# Designing a minibinder against VapC9

An arginine stands beside a patch of leucines on VapC9, a PIN-like domain-containing protein from Thermoproteaceae, setting a positive charge at the edge of a greasy surface. The starting design, a helical minibinder of 68 residues, lays its first helix across this site.

Target sequence: MRRRARKRWGSLDVELSPDSPANYPCLYVDAFSVAGALSDREELFRGLAESGLDATLVIDAWEEAHLPLARRYLELCAKWGLKCVLSERRPAEEYAVELACRDGCAVVTRDYDALRRALELNCNAPVLLFRGGRTYRARALGRS

Starting binder sequence: MSGREARLFNVRVQLAIVEFYERAFRGEEITDGDIEEAARRVVREFAGDDPELIRAVAETIREAMRRL

This is the structural model for those sequences.
Amino acid sequence: MRRRARKRWGSLDVELSPDSPANYPCLYVDAFSVAGALSDREELFRGLAESGLDATLVIDAWEEAHLPLARRYLELCAKWGLKCVLSERRPAEEYAVELACRDGCAVVTRDYDALRRALELNCNAPVLLFRGGRTYRARALGRS
Amino acid sequence: MSGREARLFNVRVQLAIVEFYERAFRGEEITDGDIEEAARRVVREFAGDDPELIRAVAETIREAMRRL
């Protein structure tokens, strides 16, 4: 195991350690957050389709401004044969955490708010932060 | 229905929801009849005129509209 890094996010101390989505039985992926970090957004969809991972894309649709991109991402899910769900009342990273808690899955996102949501739900769903093309398991320090 | 076909069906239901959201944001009135027609159109593409599936899809769309 490589050396762990600590980050502060708001009032939380967060430990990041390298980890792989392949270590988890299923994933909920924050589509806007992760695809938005890629120069070619389709690469997320193609990559998940080719990976064999059990992944579901969670797509922001809770504001009018989201709808054009949400439509595009739904079409990409159809093109690549991927599972997907709209997040209609809340940000995709929050809904992804709720679904992961329900199903025993991990969350893939760039947004530290997923970790706060998991803490609010008293849920130990793994949160994998996507940064620089890699994923890191994020843990809040100071909660036992 | 195959797993890939089921995922495509789900996408078509969700595209219908996005279209209704766009109409709602424009201030259009959306009726139960509009929703049932959309559900029938989606279901026909995949499973003909299965009345139980049409009802299930229409309820899914109604539920999504209530969440808006």

The arginine is the target's R71. It shares a helical stretch with E64, L67, L74 and A78, while the target's C84 and L86 lie on a neighboring strand.

All structures and outcomes here are computed, with each verdict resting on a modelled interface rather than an assay. Every mutation is made in the binder, and each design is compared with its parent, the best design up to that point.

## L to F at position 68

L68, the binder's last residue, makes no lasting contact with the target. With phenylalanine there, predicted binding is essentially unchanged. F68 finds no partner either, and a new hydrogen bond from the binder's Y21 to the target's E88 brings no evident benefit. The starting design remains the parent.

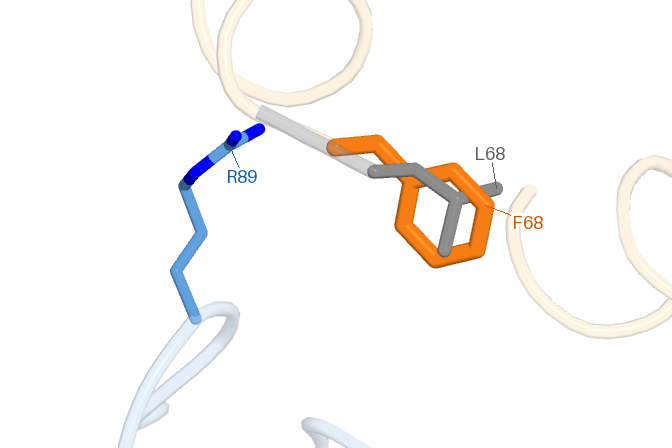
L to F at position 68 near target R89, with the old side chain in gray, the new one in orange and target residues in blue. Here and below, any dashes link polar atoms that lie close in one sampled model; the discussion ignores those that don't recur across predictions.

## R to L at position 4 and I to L at position 17

Both residues are on the binder's first helix, where R4 grazes the target's W80 and G81 and I17 rests against its L86. Predicted binding holds level, and neither mutation is kept.

L4 only brushes G81, and L17 trades L86 for a faint touch on the target's E88. The binder's V18 now reaches target R71 and its Y21 hydrogen-bonds to E88, while its R7 leaves target L82. These small gains and losses may cancel.

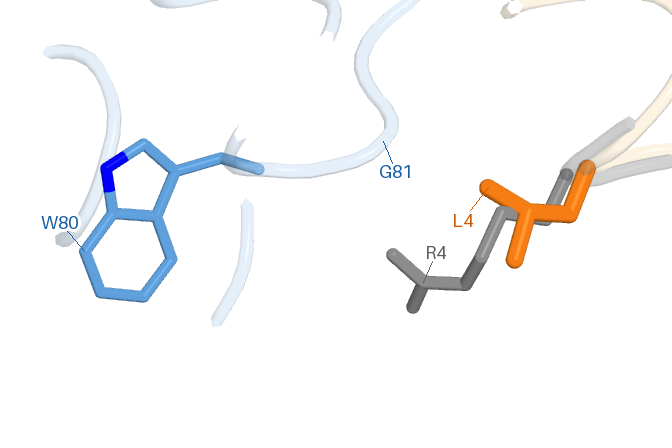
R to L at position 4, with target W80 and G81.

## Q to R at position 14 and F to R at position 25

The binder's Q14 lies against target L74 and L86 and hydrogen-bonds to the backbone of C84 and L86. Further along the helix, F25 covers target E64 and L67.

Predicted binding is far weaker, and the model cannot place the binder with confidence. Each mutation brings a long, charged side chain to a leucine surface, which is probably costly, but their effects cannot be separated. Both are dropped.

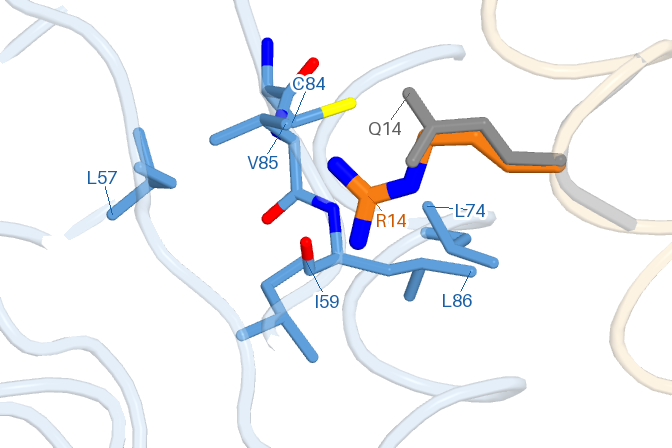
Q to R at position 14, overlaid on the parent's pose, with target residues including L74, C84 and L86.

## F to Y at position 25

This mutation adds a hydroxyl to the ring that sits on target E64 and L67. Predicted binding is stronger, and the design becomes the parent.

Y25 keeps the same two partners. The binder's Y21 hydrogen-bonds to target E88, but that also happened in designs that gained nothing, so the contacts do not explain the result. A ring with a polar tip may simply suit the border between a leucine and a glutamate.

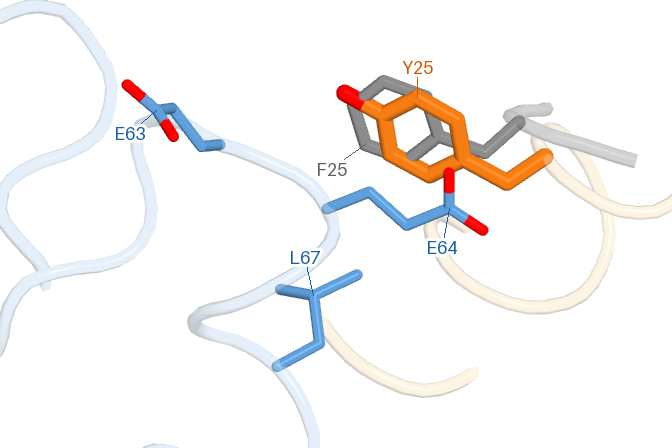
F to Y at position 25, with target E63, E64 and L67.

## R to W at position 4

In the current parent, the binder's R4 hydrogen-bonds to the backbone of target K79. Tryptophan makes predicted binding weaker, so R4 stays. W4 leans on the target's W80 and G81 and gives up the hydrogen bond. Since leucine was tolerated here in an earlier pair of mutations, the rigid bulk of the ring may matter more than the lost bond.

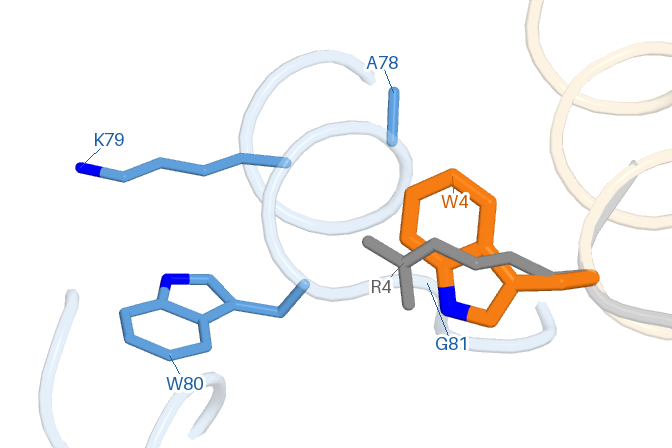
R to W at position 4, with target A78, K79, W80 and G81.

## D to E at position 32

D32 is on the binder's second helix, out of contact with the target. Lengthening it leaves predicted binding about where it was. E32 keeps the charge and is likewise out of reach, so little effect would be expected. The mutation is not kept.

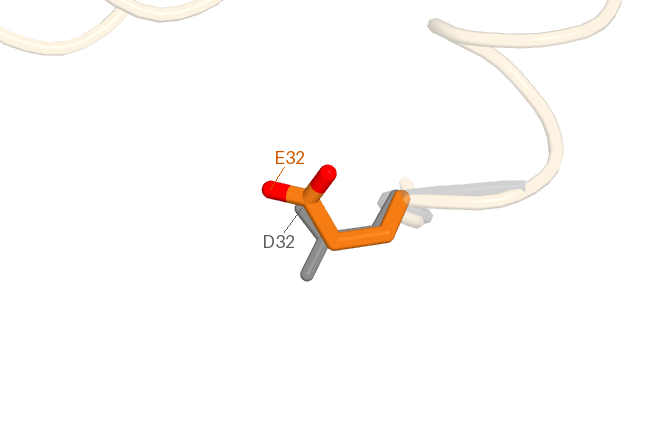
D to E at position 32, with no target residue near enough to draw.

## L to F at position 8

The binder's L8 rests on the small side chain of target A78. Predicted binding weakens with phenylalanine, and the parent stands. F8 still touches only A78, so the larger ring earns no new partner and perhaps fits the helix surface less comfortably.

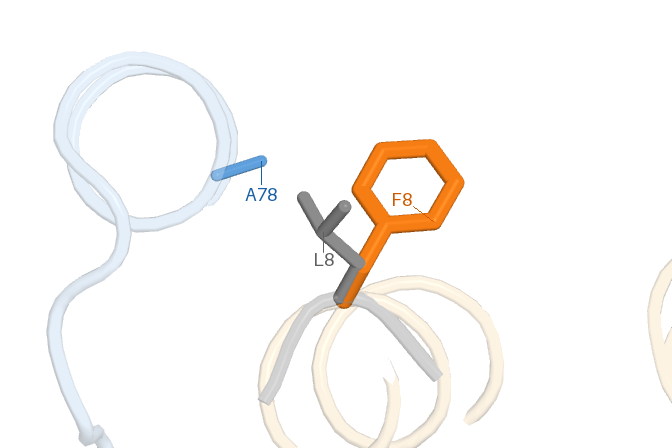
L to F at position 8, with target A78.

## V to L at position 11

V11 of the binder nestles against target L74 and A78. One more carbon leaves predicted binding far weaker, with no reliable placement of the binder. Leucine is hydrophobic too, so shape is the likely problem: its longer reach may hold the two helices apart. V11 is retained.

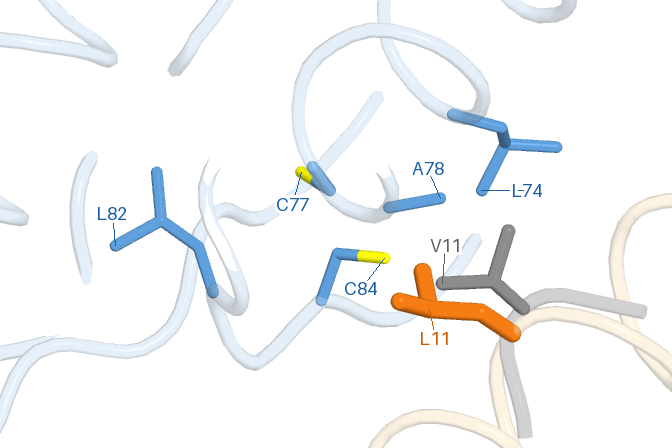
V to L at position 11, with target L74, C77, A78, L82 and C84.

## R to E at position 41

R41, on the binder's second helix, has no steady partner on the target. Reversing its charge makes no appreciable difference to predicted binding. E41 also stays clear of the interface, and a new backbone hydrogen bond between binder R66 and target R89 adds no evident advantage. The parent is unchanged.

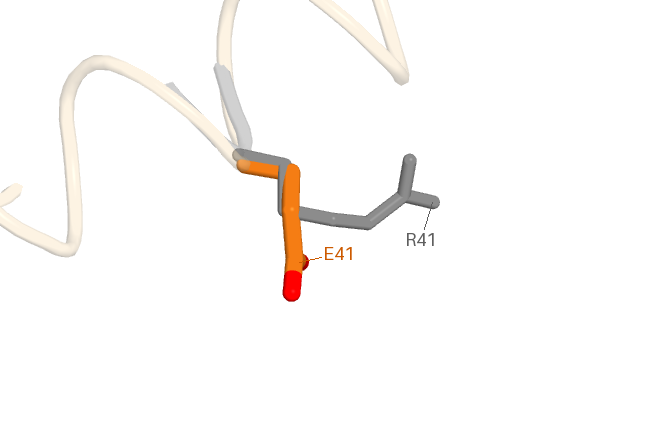
R to E at position 41, with no target residue in range.

## L to F at position 15

The binder's L15 sits against target R71 and L74. The phenylalanine design has weaker predicted binding and is set aside. F15 keeps both partners and also reaches target E75, yet wider contact need not mean a better fit. The flat ring may crowd a spot that leucine fills well.

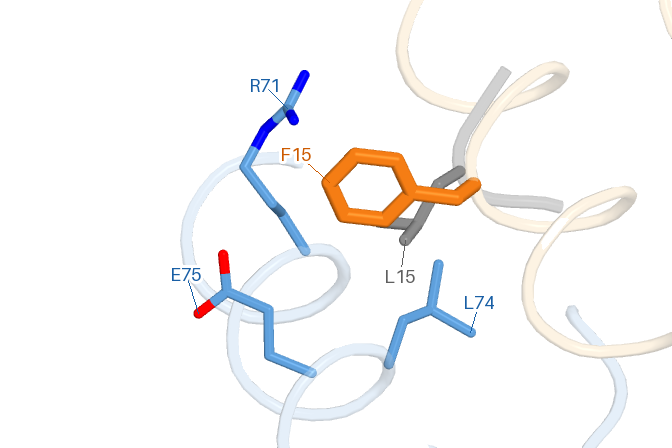
L to F at position 15, with target R71, L74 and E75.

## V to A at position 18

V18 of the binder spans target L67 and L86. Trimming it to alanine weakens predicted binding, so valine stays.

A18 only skims L67, L74 and L86. The binder's Y21 and Y25 pick up contacts with the target loop from A61 to E63, but its L15 loses R71, its E22 stops packing against L67, and its Y21 loses the hydrogen bond to E88. Valine probably fills a hollow and keeps the helix seated.

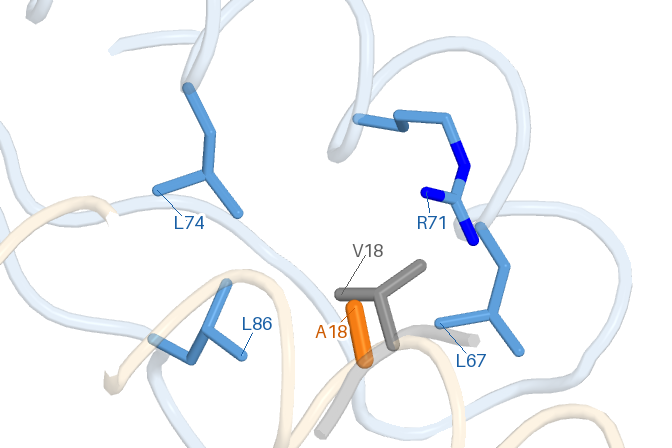
V to A at position 18, with target L67, R71, L74 and L86.

## E to Y at position 22

The binder's E22 lies along target L67 and forms a salt bridge with R71. With tyrosine, predicted binding is far weaker and no trustworthy pose emerges. The mutation removes the arginine's charge partner and adds a bulky ring, and either could be responsible. E22 is retained.

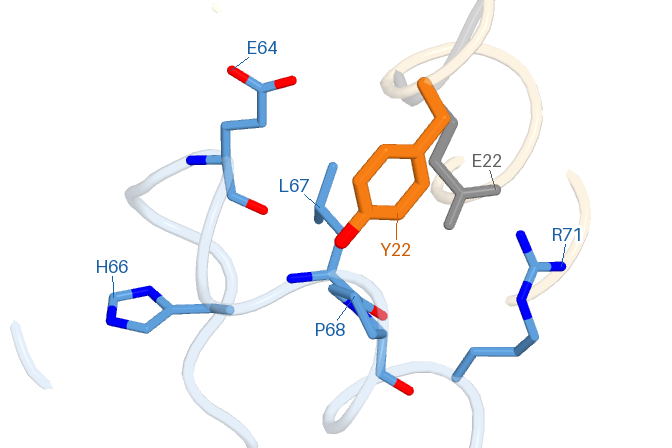
E to Y at position 22, overlaid on the parent's pose, with target residues including L67, P68 and R71.

## N to R at position 10

N10 of the binder hydrogen-bonds to the backbone of target C84. Predicted binding is much the same with arginine. R10 makes no steady contact, which suggests that the original bond contributes little. The parent keeps N10.

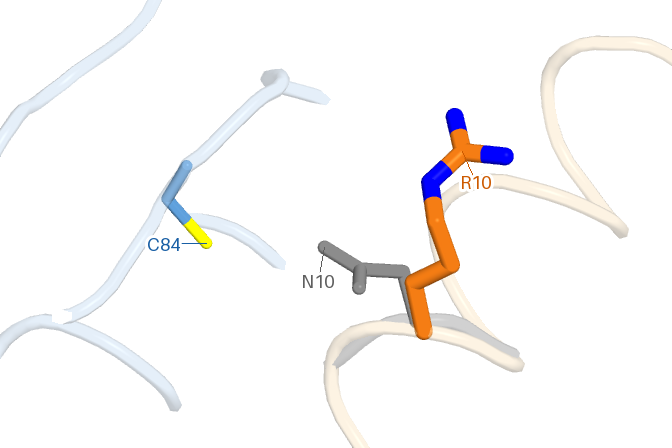
N to R at position 10, with target C84.

## V to L at position 18 and Y to R at position 25

The binder's V18 touches target L67 and L86, and its Y25 covers E64 and L67. Together the mutations give far weaker predicted binding, and the binder's position becomes uncertain.

Leucine may overfill the space at 18, and arginine removes the ring at 25. R25 also featured in an earlier large loss, but it has not been tried alone, so neither mutation can be singled out. Both are discarded.

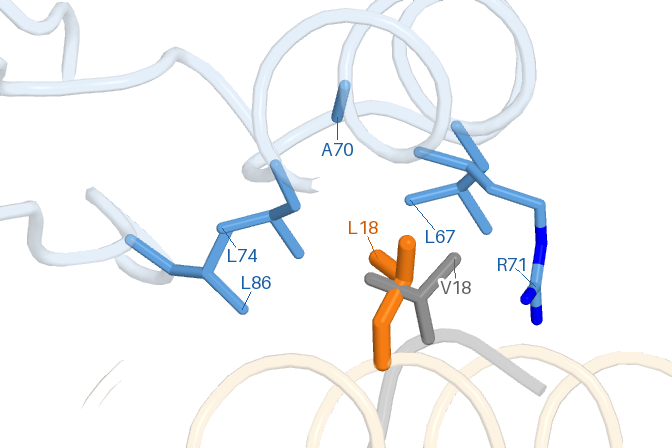
V to L at position 18, with target L67, A70, R71, L74 and L86.

## E to D at position 19 and R to A at position 26

E19 and R26 are both on the binder's first helix, and neither holds a steady contact with the target. Predicted binding is stronger, and both mutations pass into the new parent.

D19 forms a salt bridge with target R71, while A26 touches nothing. The shorter acid may present its charge to the arginine more consistently, and removing R26 makes the binder less positive, which could also help. The credit belongs to the pair.

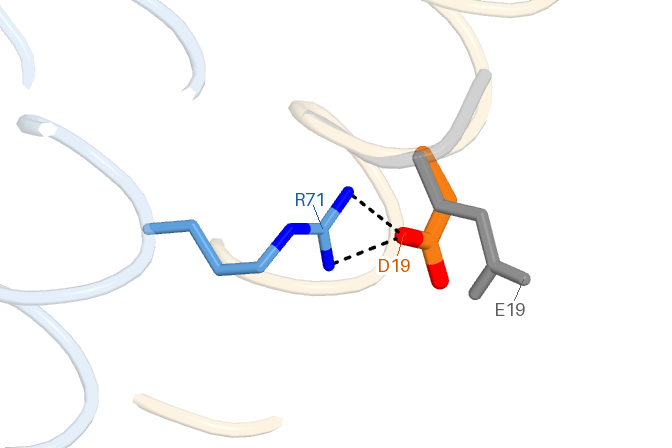
E to D at position 19, with target R71.

## L to Q at position 68

In this parent, the binder's terminal L68 just brushes target R89. Glutamine has little effect on predicted binding and is not adopted. Q68 hydrogen-bonds to the backbone of target A61, while the binder's I17 slips off L86. A bond made by a mobile chain end may be worth little.

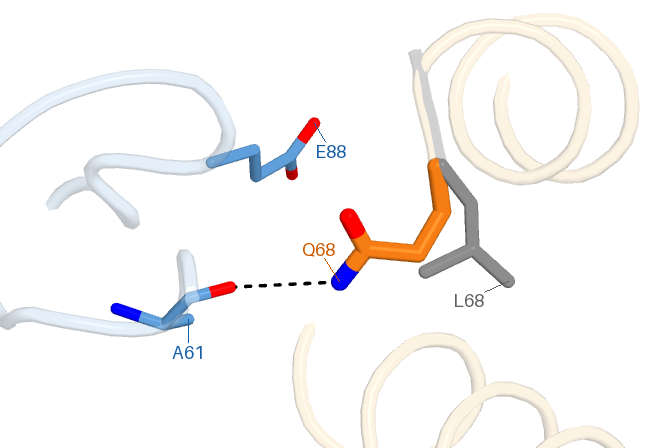
L to Q at position 68, with target A61 and E88.

## L to F at position 15 and D to E at position 19

Both binder residues meet target R71: L15 packs against it and L74, and D19 forms a salt bridge to it. Predicted binding is far weaker, and the parent stands.

F15 again extends to target E75, and E19 keeps the salt bridge, so lost contacts do not explain the drop. Phenylalanine was already unfavorable alone in an earlier parent. The longer acid may add to the crowding around R71, though its share is not isolated.

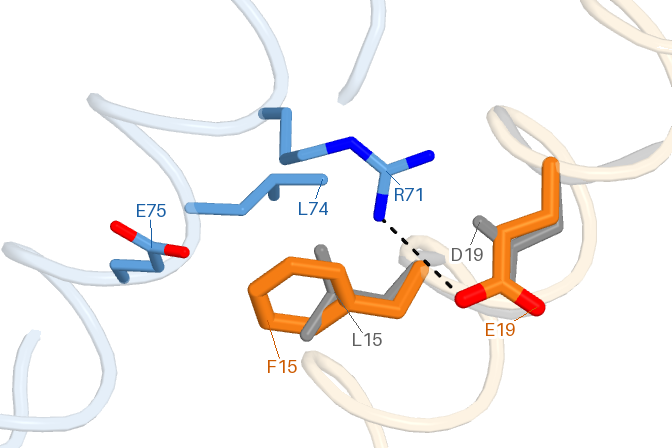
L to F at position 15 and D to E at position 19, with target R71, L74 and E75.

## Y to F at position 25

This mutation removes the hydroxyl from the binder's Y25, which lies on target E64 and L67. Predicted binding becomes weaker, so tyrosine stays. F25 touches the same residues, leaving the cause unclear, but the hydroxyl is now favored in two different parents.

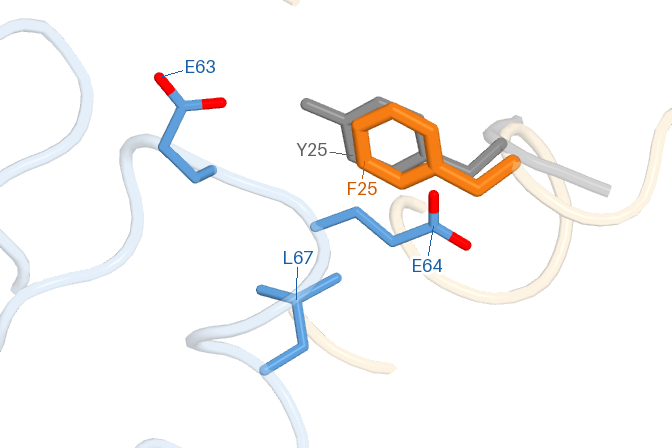
Y to F at position 25, with target E63, E64 and L67.

## Q to A at position 14

The binder's Q14 contacts target L74, V85 and L86 and hydrogen-bonds to the backbone of C84 and L86. Alanine gives stronger predicted binding and is carried forward.

A14 still touches L74 and L86, although both hydrogen bonds are gone, as is the one from binder N10 to target C84. A methyl group may fit between these leucines more easily than a long polar side chain, whose bonds might not repay the cost of burying it.

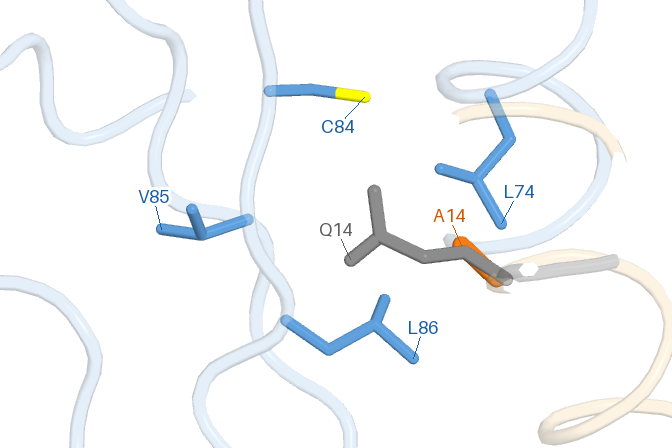
Q to A at position 14, with target L74, C84, V85 and L86.

## The resulting binder

The best design combines Q to A at position 14, E to D at position 19, F to Y at position 25 and R to A at position 26. Its predicted binding is far stronger than that of the starting design, and its interface is modelled with confidence.

Final binder sequence: MSGREARLFNVRVALAIVDFYERAYAGEEITDGDIEEAARRVVREFAGDDPELIRAVAETIREAMRRL

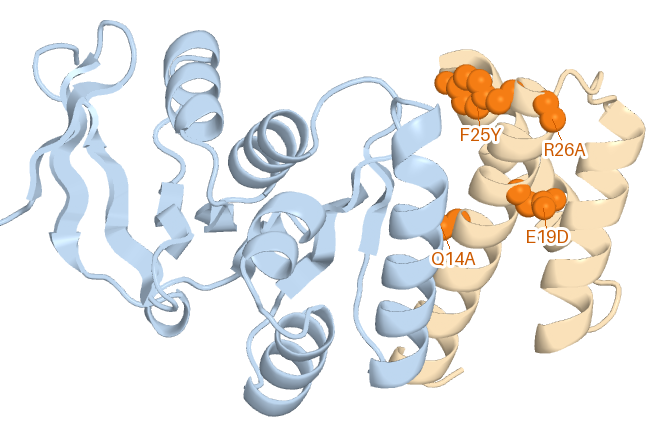
The whole final complex, with the target in pale blue, the binder in pale orange and side chains that differ from the start as orange spheres.

## What this target wants from a binder

The predictions favor a helix with small to medium aliphatic side chains over the target's L67, L74, A78 and L86. Binder L8, V11, A14, L15 and V18 form this core, and size matters at each: alanine beats glutamine at 14, yet falls short of valine at 18.

Beside the core, they favor an acid at binder position 22 to pair with target R71, and tyrosine at 25 over target E64 and L67. D19 with A26 is favored as a pair, although the D19 salt bridge is not among the final model's contacts.

At the ends of the site, binder R4 and R7 hydrogen-bond to the target backbone at K79 and G81, binder Y21 rests on target L67 and E88, and binder R67 forms a salt bridge with E88. Of these, only position 4 was varied. Binder positions 10, 32, 41 and 68 tolerate the substitutions tried.

The predictions argue against aromatic bulk at binder positions 4, 8, 15 and 22, and against leucine at 11. Arginine at 14 or 25 and leucine at 18 are suspect, though seen only in pairs. Overall, a close fit to the leucine patch appears to count for more than extra contacts or hydrogen bonds.